Our target was a bacterial dehydrogenase, with this sequence: MNSMYFEDFKIGQKFTTLTRTITDTDITDFVELTGISSPLFMDEEFAKKSIHKGRIAPGPLTFSLAMGLFTRLGIFEETVMAFLGMDGMRLSVPIKPGDTIRVEIEITEKKETKKQDRGVIKEKYRVINQRDETVMMYEMSHLTKRRQ

Our starting design was a 71-residue minibinder: SENDLMSDQEKLWIAAIYQLIVLKKNPDKNAVPFKFEGKDFEISRDENGEPLLSLFEGDEVKTYRLKDLFS

Folding the sequences together gives this model.
Amino acid sequence: MNSMYFEDFKIGQKFTTLTRTITDTDITDFVELTGISSPLFMDEEFAKKSIHKGRIAPGPLTFSLAMGLFTRLGIFEETVMAFLGMDGMRLSVPIKPGDTIRVEIEITEKKETKKQDRGVIKEKYRVINQRDETVMMYEMSHLTKRRQ
Amino acid sequence: SENDLMSDQEKLWIAAIYQLIVLKKNPDKNAVPFKFEGKDFEISRDENGEPLLSLFEGDEVKTYRLKDLFS
């Protein structure tokens, strides 16, 4: 898919990524890489006694894999100028080893900017598991090239 | 909401890491700003290249090493 310029996006436009299974190894590697750890991620006996009844993936890992899936769409690859921030992040359903995710994206806003070589695109992301549950939601804004 | 399974610290780390990727891809930049939950933040590097996170609140700036947020 080619990168999209500001003018190419339409409010309400939707995209869907490919899928990715989250594994025990992903959790272990992420904890080792980042230091983000919890008994909920690493200690099977502790996690079994929790409300989740088993080990869960760190929220940051799920987000990272979701963004990996998103970037493979290529829609911002050559046209993004800056990532302006994110809001409204929520993790509603835990991800367990063996769960599979995809991302659904909706364009929610297009804003003109003072400089006419660019504009702001706002996107809503839904990370969805194999049971069609929305496990994570967030919004991001991108400063995006206009056609010149 | 009450059903949110992720801490504010984990969410901040996510936003910060996303912007760190931008800094890595743009070696001419010394810092990259972002907004998180209405607050102004900045990712930068110290003299050794280690990521720093700065929070701007009025006239006050609080700066942390990104790795220290979880260790």

The site was largely hydrophobic. On the target, it included helical residues F30, T34, P60, F63 and M67, a strand running through F83, L84 and M86, and a loop from G88 to P94. The binder laid its first helix across this surface, while its N-terminal loop and first strand made backbone hydrogen bonds to the target.

Every structure and every verdict on binding here came from computation, with nothing measured. Each variant was compared with the baseline, meaning the best design up to that point.

## Variant 1: position 14

Consider I14→A. In the binder's first helix, I14 lay against target P60, F63, M86 and M89. Predicted affinity rose sharply, and this became the baseline. A14 touched only F63, while binder M6 now reached target P60. Isoleucine may have been too bulky to let the helix settle.

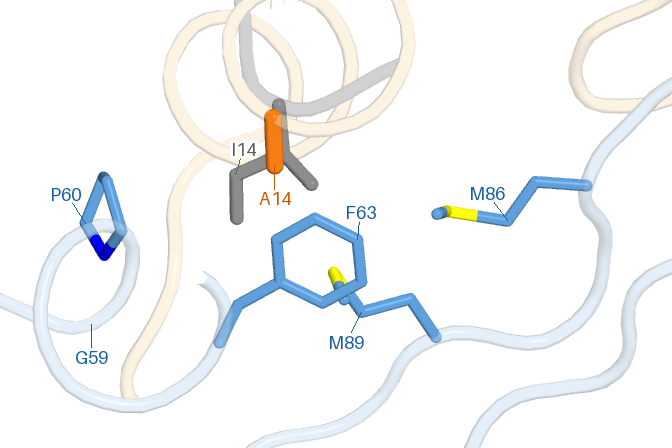
I14→A near target P60, F63, M86 and M89, with the old side chain gray, the new one orange and target residues blue. Here and below, any dashes link polar atoms that lie close in one sampled model; the text goes by what most predictions agree on, which may be fewer bonds.

## Variant 2: position 60

E60→K reversed a charge on the binder's fourth strand, where the glutamate had no lasting contact with the target. The result was likely on par with the baseline and was not kept. Lysine made no lasting contact either, although the backbone of binder G38 gained a hydrogen bond to target D87.

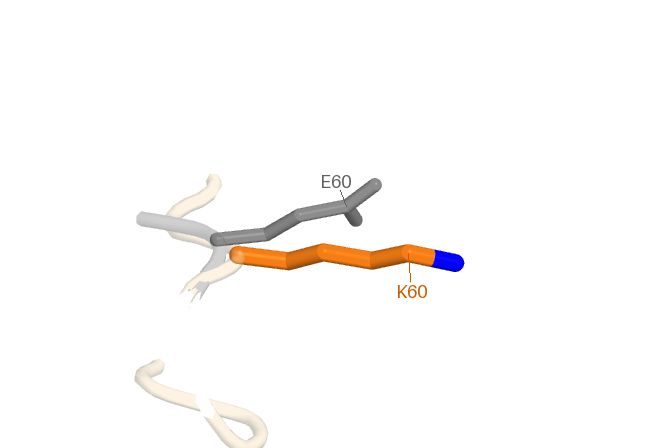
E60→K, with no target residue near enough to draw.

## Variant 3: positions 6, 10, 11 and 13

Next came M6→V + E10→Y + K11→W + W13→Q. Binder M6 touched target G59, P60, M89 and L91; E10 touched P60; K11 hydrogen-bonded to the M89 backbone; and W13 covered F30, T34, I36 and P60. The thing to know is that the modelled interaction weakened greatly. No reliable pose emerged, and the blame could not be assigned to any one substitution.

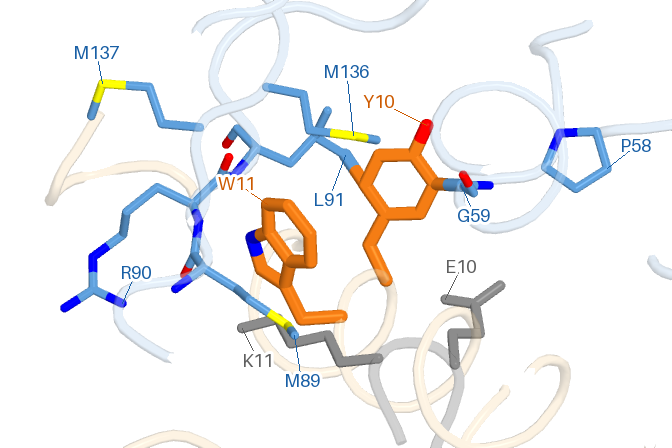
K11→W and E10→Y near target G59, M89, R90 and L91.

## Variant 4: position 3

Take N3→T, where the binder's asparagine only grazed target R90, L91 and S92. Predicted affinity was essentially unmoved, and the baseline stood. Threonine brushed the same residues, suggesting a peripheral position.

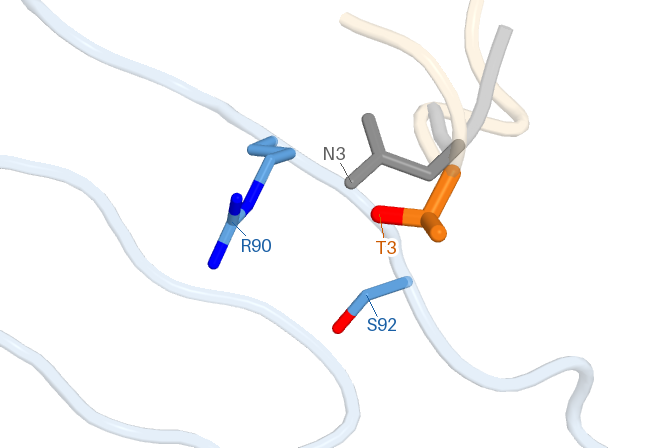
N3→T beside target R90 and S92.

## Variant 5: position 10

E10→W put a large aromatic where the binder's glutamate rested on target P60. This was likely a far poorer binder, and it was dropped. The complex had no dependable pose, perhaps because the indole could not fit with the helix in its existing position.

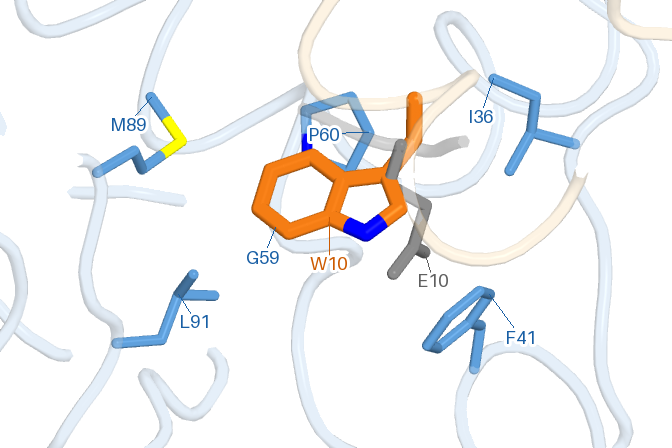
E10→W among target I36, F41, P60 and L91.

## Variant 6: position 18

Y18→N removed a binder ring that packed against target F63, M67, F83, M140 and H142, and hydrogen-bonded to H142. What mattered was a steep fall in predicted binding. No convincing pose remained. Asparagine can form hydrogen bonds, but it probably lacked the reach and nonpolar surface to fill this pocket.

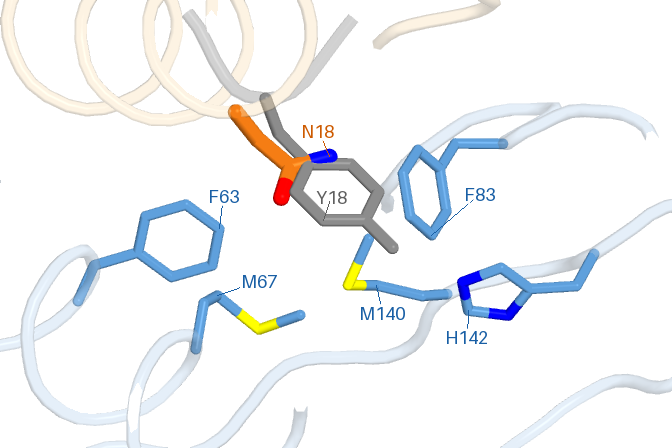
Y18→N among target F63, M67, F83, M140 and H142.

## Variant 7: positions 3, 6, 10 and 14

Now consider N3→I + M6→R + E10→W + A14→P. Binder N3 skimmed the target loop, M6 lay against G59, P60, M89 and L91, E10 met P60, and A14 met F63. Predicted affinity fell, and the baseline stayed.

The binder adopted a different pose. Its I3 and R6 made no steady contact, its P14 touched target F63 and M67, and its W10 spread over G59, P60, F63, M86, M89 and L91. Tryptophan thus took over the surface M6 had covered, but the rearrangement apparently did not make up for what was lost.

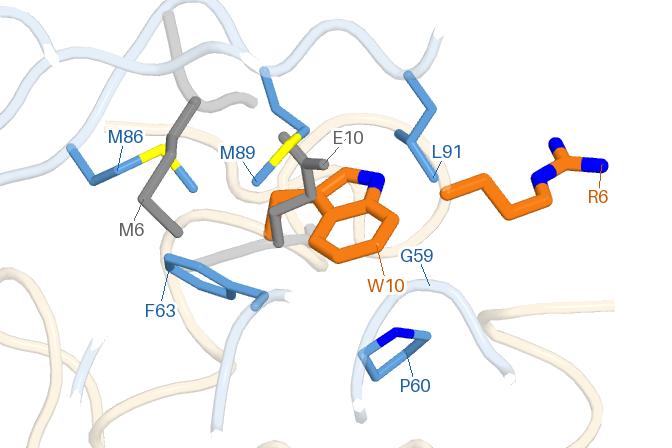
E10→W and M6→R near target P60, F63, M89 and L91, with the old binder laid onto the new pose.

## Variant 8: positions 10, 19, 34 and 37

In E10→L + Q19→H + F34→I + E37→Q, binder E10 had touched target P60, while Q19 and F34 had touched F83, with Q19 also bonding to its backbone. E37 had hydrogen-bonded along target M86 to G88, close to the like-charged D87. This was likely a much poorer binder, with no trustworthy pose. Any benefit from removing the charge repulsion was hidden among the other changes.

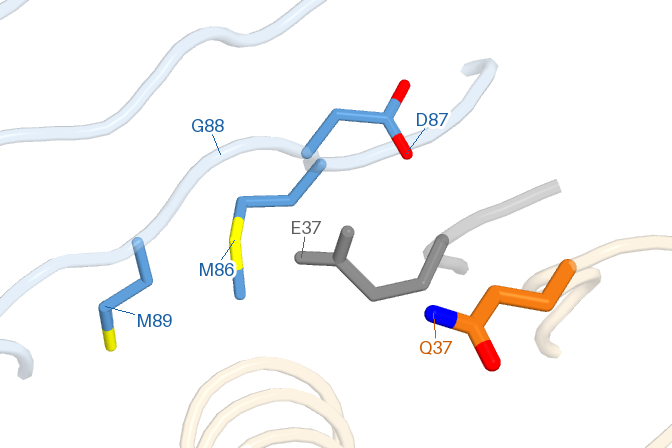
E37→Q beside target M86, D87 and G88.

## Variant 9: position 3

N3→D added a negative charge where the binder lightly touched target R90, L91 and S92. The point here is that the modelled interaction stayed about the same, as did the baseline. Aspartate brushed L91 and S92 without forming a salt bridge to R90, and binder A14 picked up target M89.

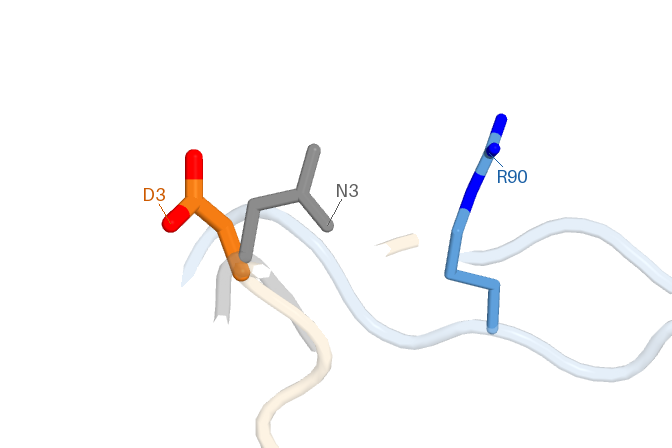
N3→D near target R90.

## Variant 10: position 10

Consider E10→N, a shorter, neutral replacement for the binder glutamate on target P60. Predicted affinity dropped steeply, and the variant was discarded. Asparagine still touched P60, so the contacts did not explain the loss. Its weaker preference for helices may have contributed.

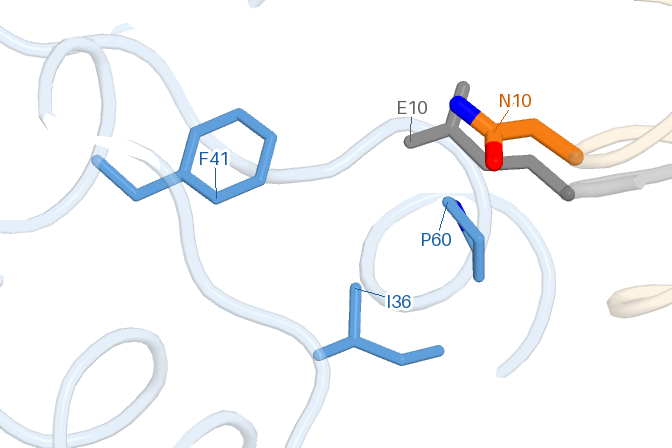
E10→N near target I36, F41 and P60.

## Variant 11: positions 5, 6, 15 and 37

Then came L5→M + M6→F + A15→Y + E37→H. Binder L5 sat against target H52, L91, V93 and P94, with M6 alongside on G59, P60, M89 and L91. A15 touched target M86, and E37 bonded along M86 to G88. The combination was likely far weaker than the baseline and gave no credible pose. Crowding by the new rings was plausible, though none was tested alone.

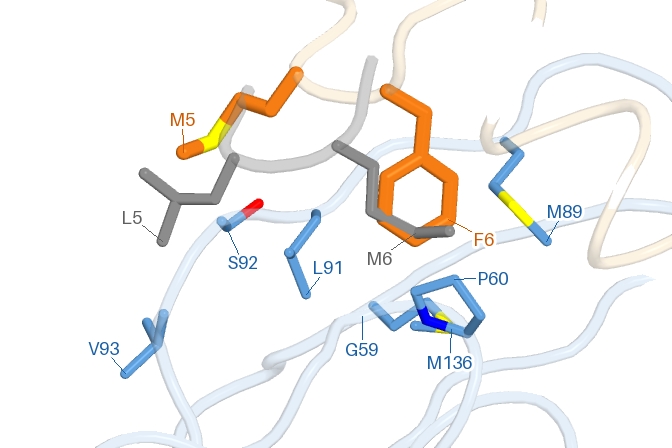
M6→F and L5→M near target P60, M89, L91 and V93.

## Variant 12: position 19

Q19→L replaced a binder glutamine that both packed on target F83 and hydrogen-bonded to its backbone. The thing to know is that predicted binding weakened, so the glutamine stayed.

Leucine kept the packing but could not make the side-chain hydrogen bond. Binder Y18 also lost its bond to target H142, and W13 and A15 lost contact with target F30 and M86, respectively. Binder A14 and I17 gained contacts, so a small, unfavorable shift of the helix seemed a possible cause.

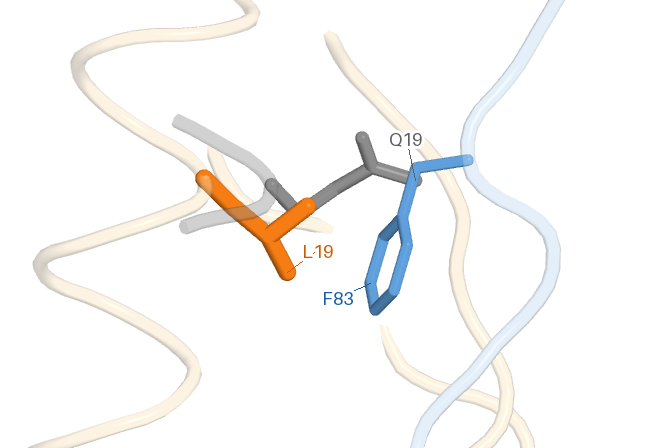
Q19→L against target F83.

## Variant 13: positions 11, 13, 22 and 25

Take K11→I + W13→Y + V22→E + K25→M. Binder K11 bonded to the target M89 backbone, and W13 covered F30, T34, I36 and P60. V22 just reached target F83, and K25 grazed E77 and V80. Predicted affinity was far lower, and no pose was reliable. Losing the lysine's hydrogen bond, shrinking the aromatic or placing a charge beside F83 could each have contributed.

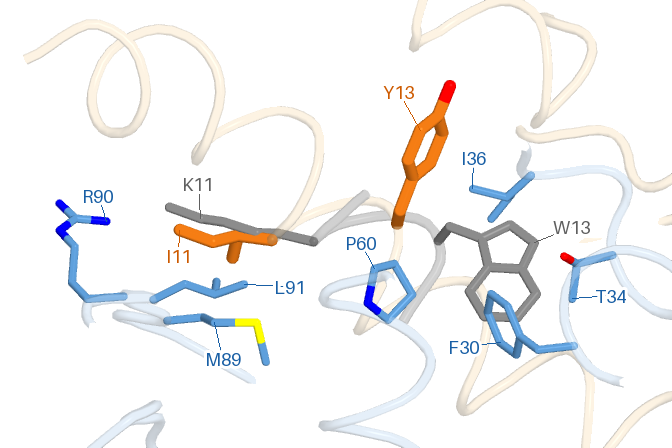
W13→Y and K11→I near target F30, T34, I36, P60 and M89.

## Variant 14: position 32

V32→G removed a side chain from the binder's first strand that had no steady contact with the target. This was likely a better binder, and it became the baseline. Glycine made no steady contact either, but binder K29 gained a hydrogen bond to the target M81 backbone. The effect was presumably indirect, perhaps through added backbone freedom.

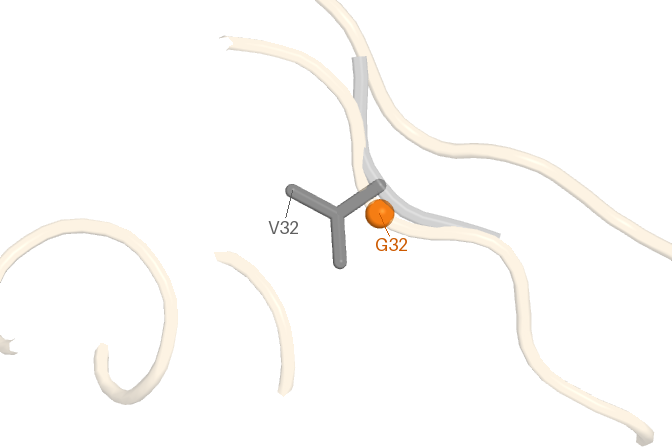
V32→G, with no target residue within drawing range.

## Variant 15: position 26

N26→Q lengthened a binder loop residue that lightly touched target V80 and M81. The upshot was a weaker modelled interaction, and it was not kept. Glutamine reached the V80 backbone with a hydrogen bond, but binder Q19 and K29 lost theirs to target F83 and M81, and E37 no longer packed on target D87. The new bond may have come at the expense of the surrounding fit.

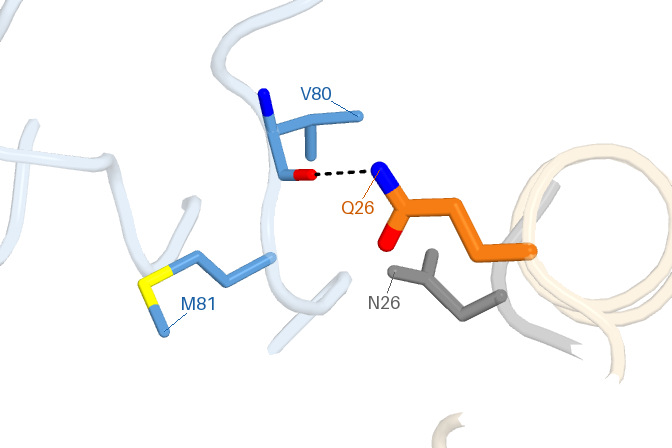
N26→Q beside target V80 and M81.

## Variant 16: positions 22, 36, 60 and 64

Consider V22→M + F36→W + E60→K + Y64→I. In this baseline, binder V22 touched target A82 and F83, and F36 touched M86, while E60 and Y64 had no steady contact. Predicted affinity rose, and all four substitutions were carried forward.

Binder M22 packed on target V80 and F83, W36 stayed on M86, and K60 and I64 remained off the interface. The gain came without the Q19 and K29 hydrogen bonds, and despite a lost salt bridge from binder K25 to target E77. Larger nonpolar side chains may have fitted the target strand better, but only E60→K had been tried alone, with little effect on an earlier baseline.

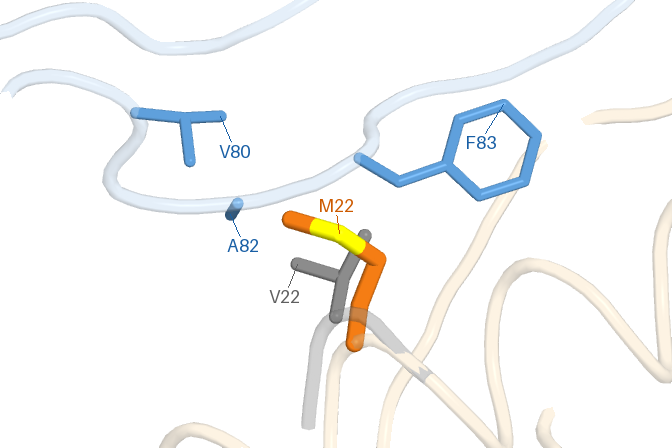
V22→M near target V80, A82 and F83.

## Variant 17: position 10

E10→S put a small polar residue in place of the binder glutamate on target P60. This was likely a poorer binder, and the baseline held. Serine, like asparagine, still touched P60, leaving the loss unexplained by contacts. Since larger and smaller replacements both fared worse, glutamate's particular mix of length, charge and helix preference may have mattered.

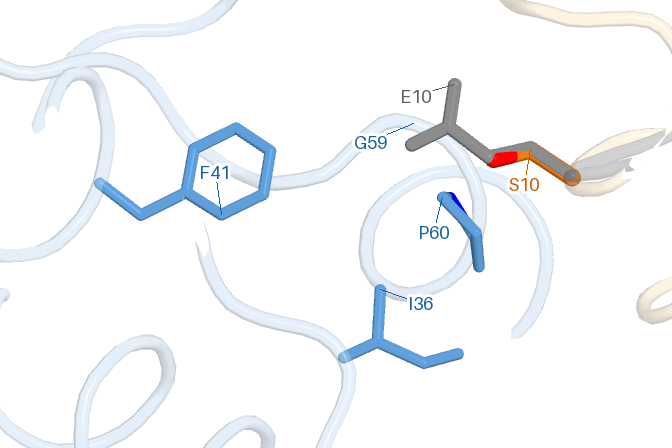
E10→S near target I36, F41, G59 and P60.

## Variant 18: position 14

A14→Y introduced a ring where the binder's alanine met target F63. The thing to know is that predicted binding weakened drastically, so alanine stayed. No dependable pose was found. Together with the preference for alanine over isoleucine, this suggested very little room beneath the helix.

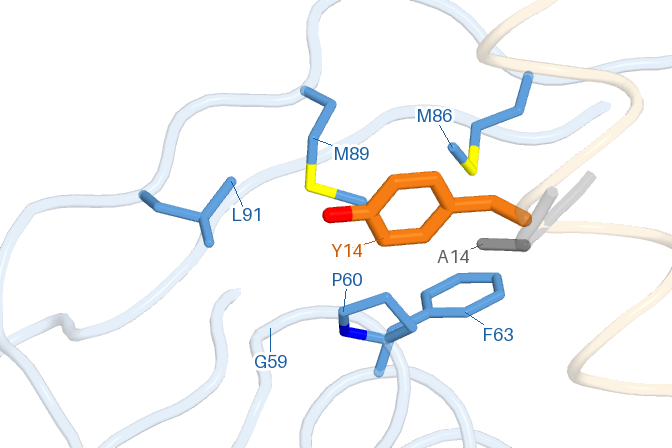
A14→Y among target P60, F63, M86 and M89.

## Variant 19: position 5

Consider L5→I. The binder's leucine packed on target H52, L91, V93 and P94 and paired its backbone with that of L91. Predicted affinity was about level, and leucine was retained. Isoleucine lost H52 but preserved the rest, which probably sufficed. Binder Q19 also regained its bond to the target F83 backbone, with no evident benefit.

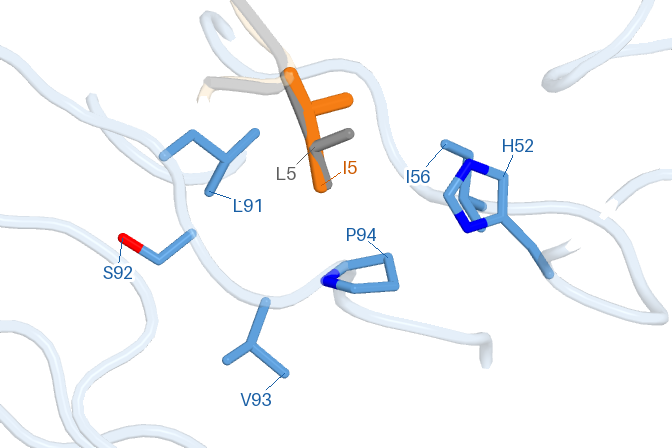
L5→I near target H52, L91, V93 and P94.

## The design and its target

The best design overall was variant 16, carrying I14→A + V22→M + V32→G + F36→W + E60→K + Y64→I. It had a confidently modelled interface and was predicted to bind far better than the start.

Its sequence was: SENDLMSDQEKLWAAAIYQLIMLKKNPDKNAGPFKWEGKDFEISRDENGEPLLSLFEGDKVKTIRLKDLFS

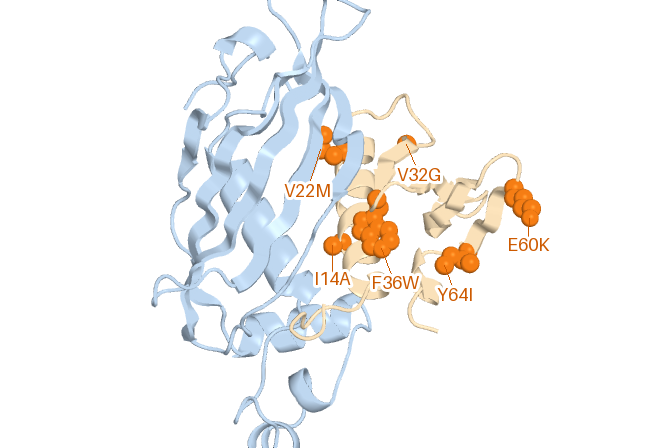
The whole final complex, with the target pale blue, the binder pale orange and side chains that differ from the start as orange spheres.

So what did this target want? The predictions favored a closely fitted helix, with a small alanine at binder position 14 against target F63 and a large tyrosine at 18 reaching M67, F83, M140 and H142. They preferred glutamate at 10 to every replacement tried, and glutamine to leucine at 19.

On either side of that helix, the favored design kept backbone hydrogen bonds from binder position 5 to target L91, and from binder positions 35 and 37 to the stretch from L84 to G88. Leucine or isoleucine served at 5, and position 3 tolerated the polar residues tried. Binder M6, K11 and W13 supplied nonpolar packing and, through K11, a hydrogen bond, though they were only ever changed in groups. Glycine at 32 was favored on its own, and M22 and W36 as part of a set.

Above all, the predictions argued against bulk at binder position 14, shrinking the tyrosine at 18, replacing the glutamate at 10, and accepting a new hydrogen bond, as at 26, at the cost of the fit around it.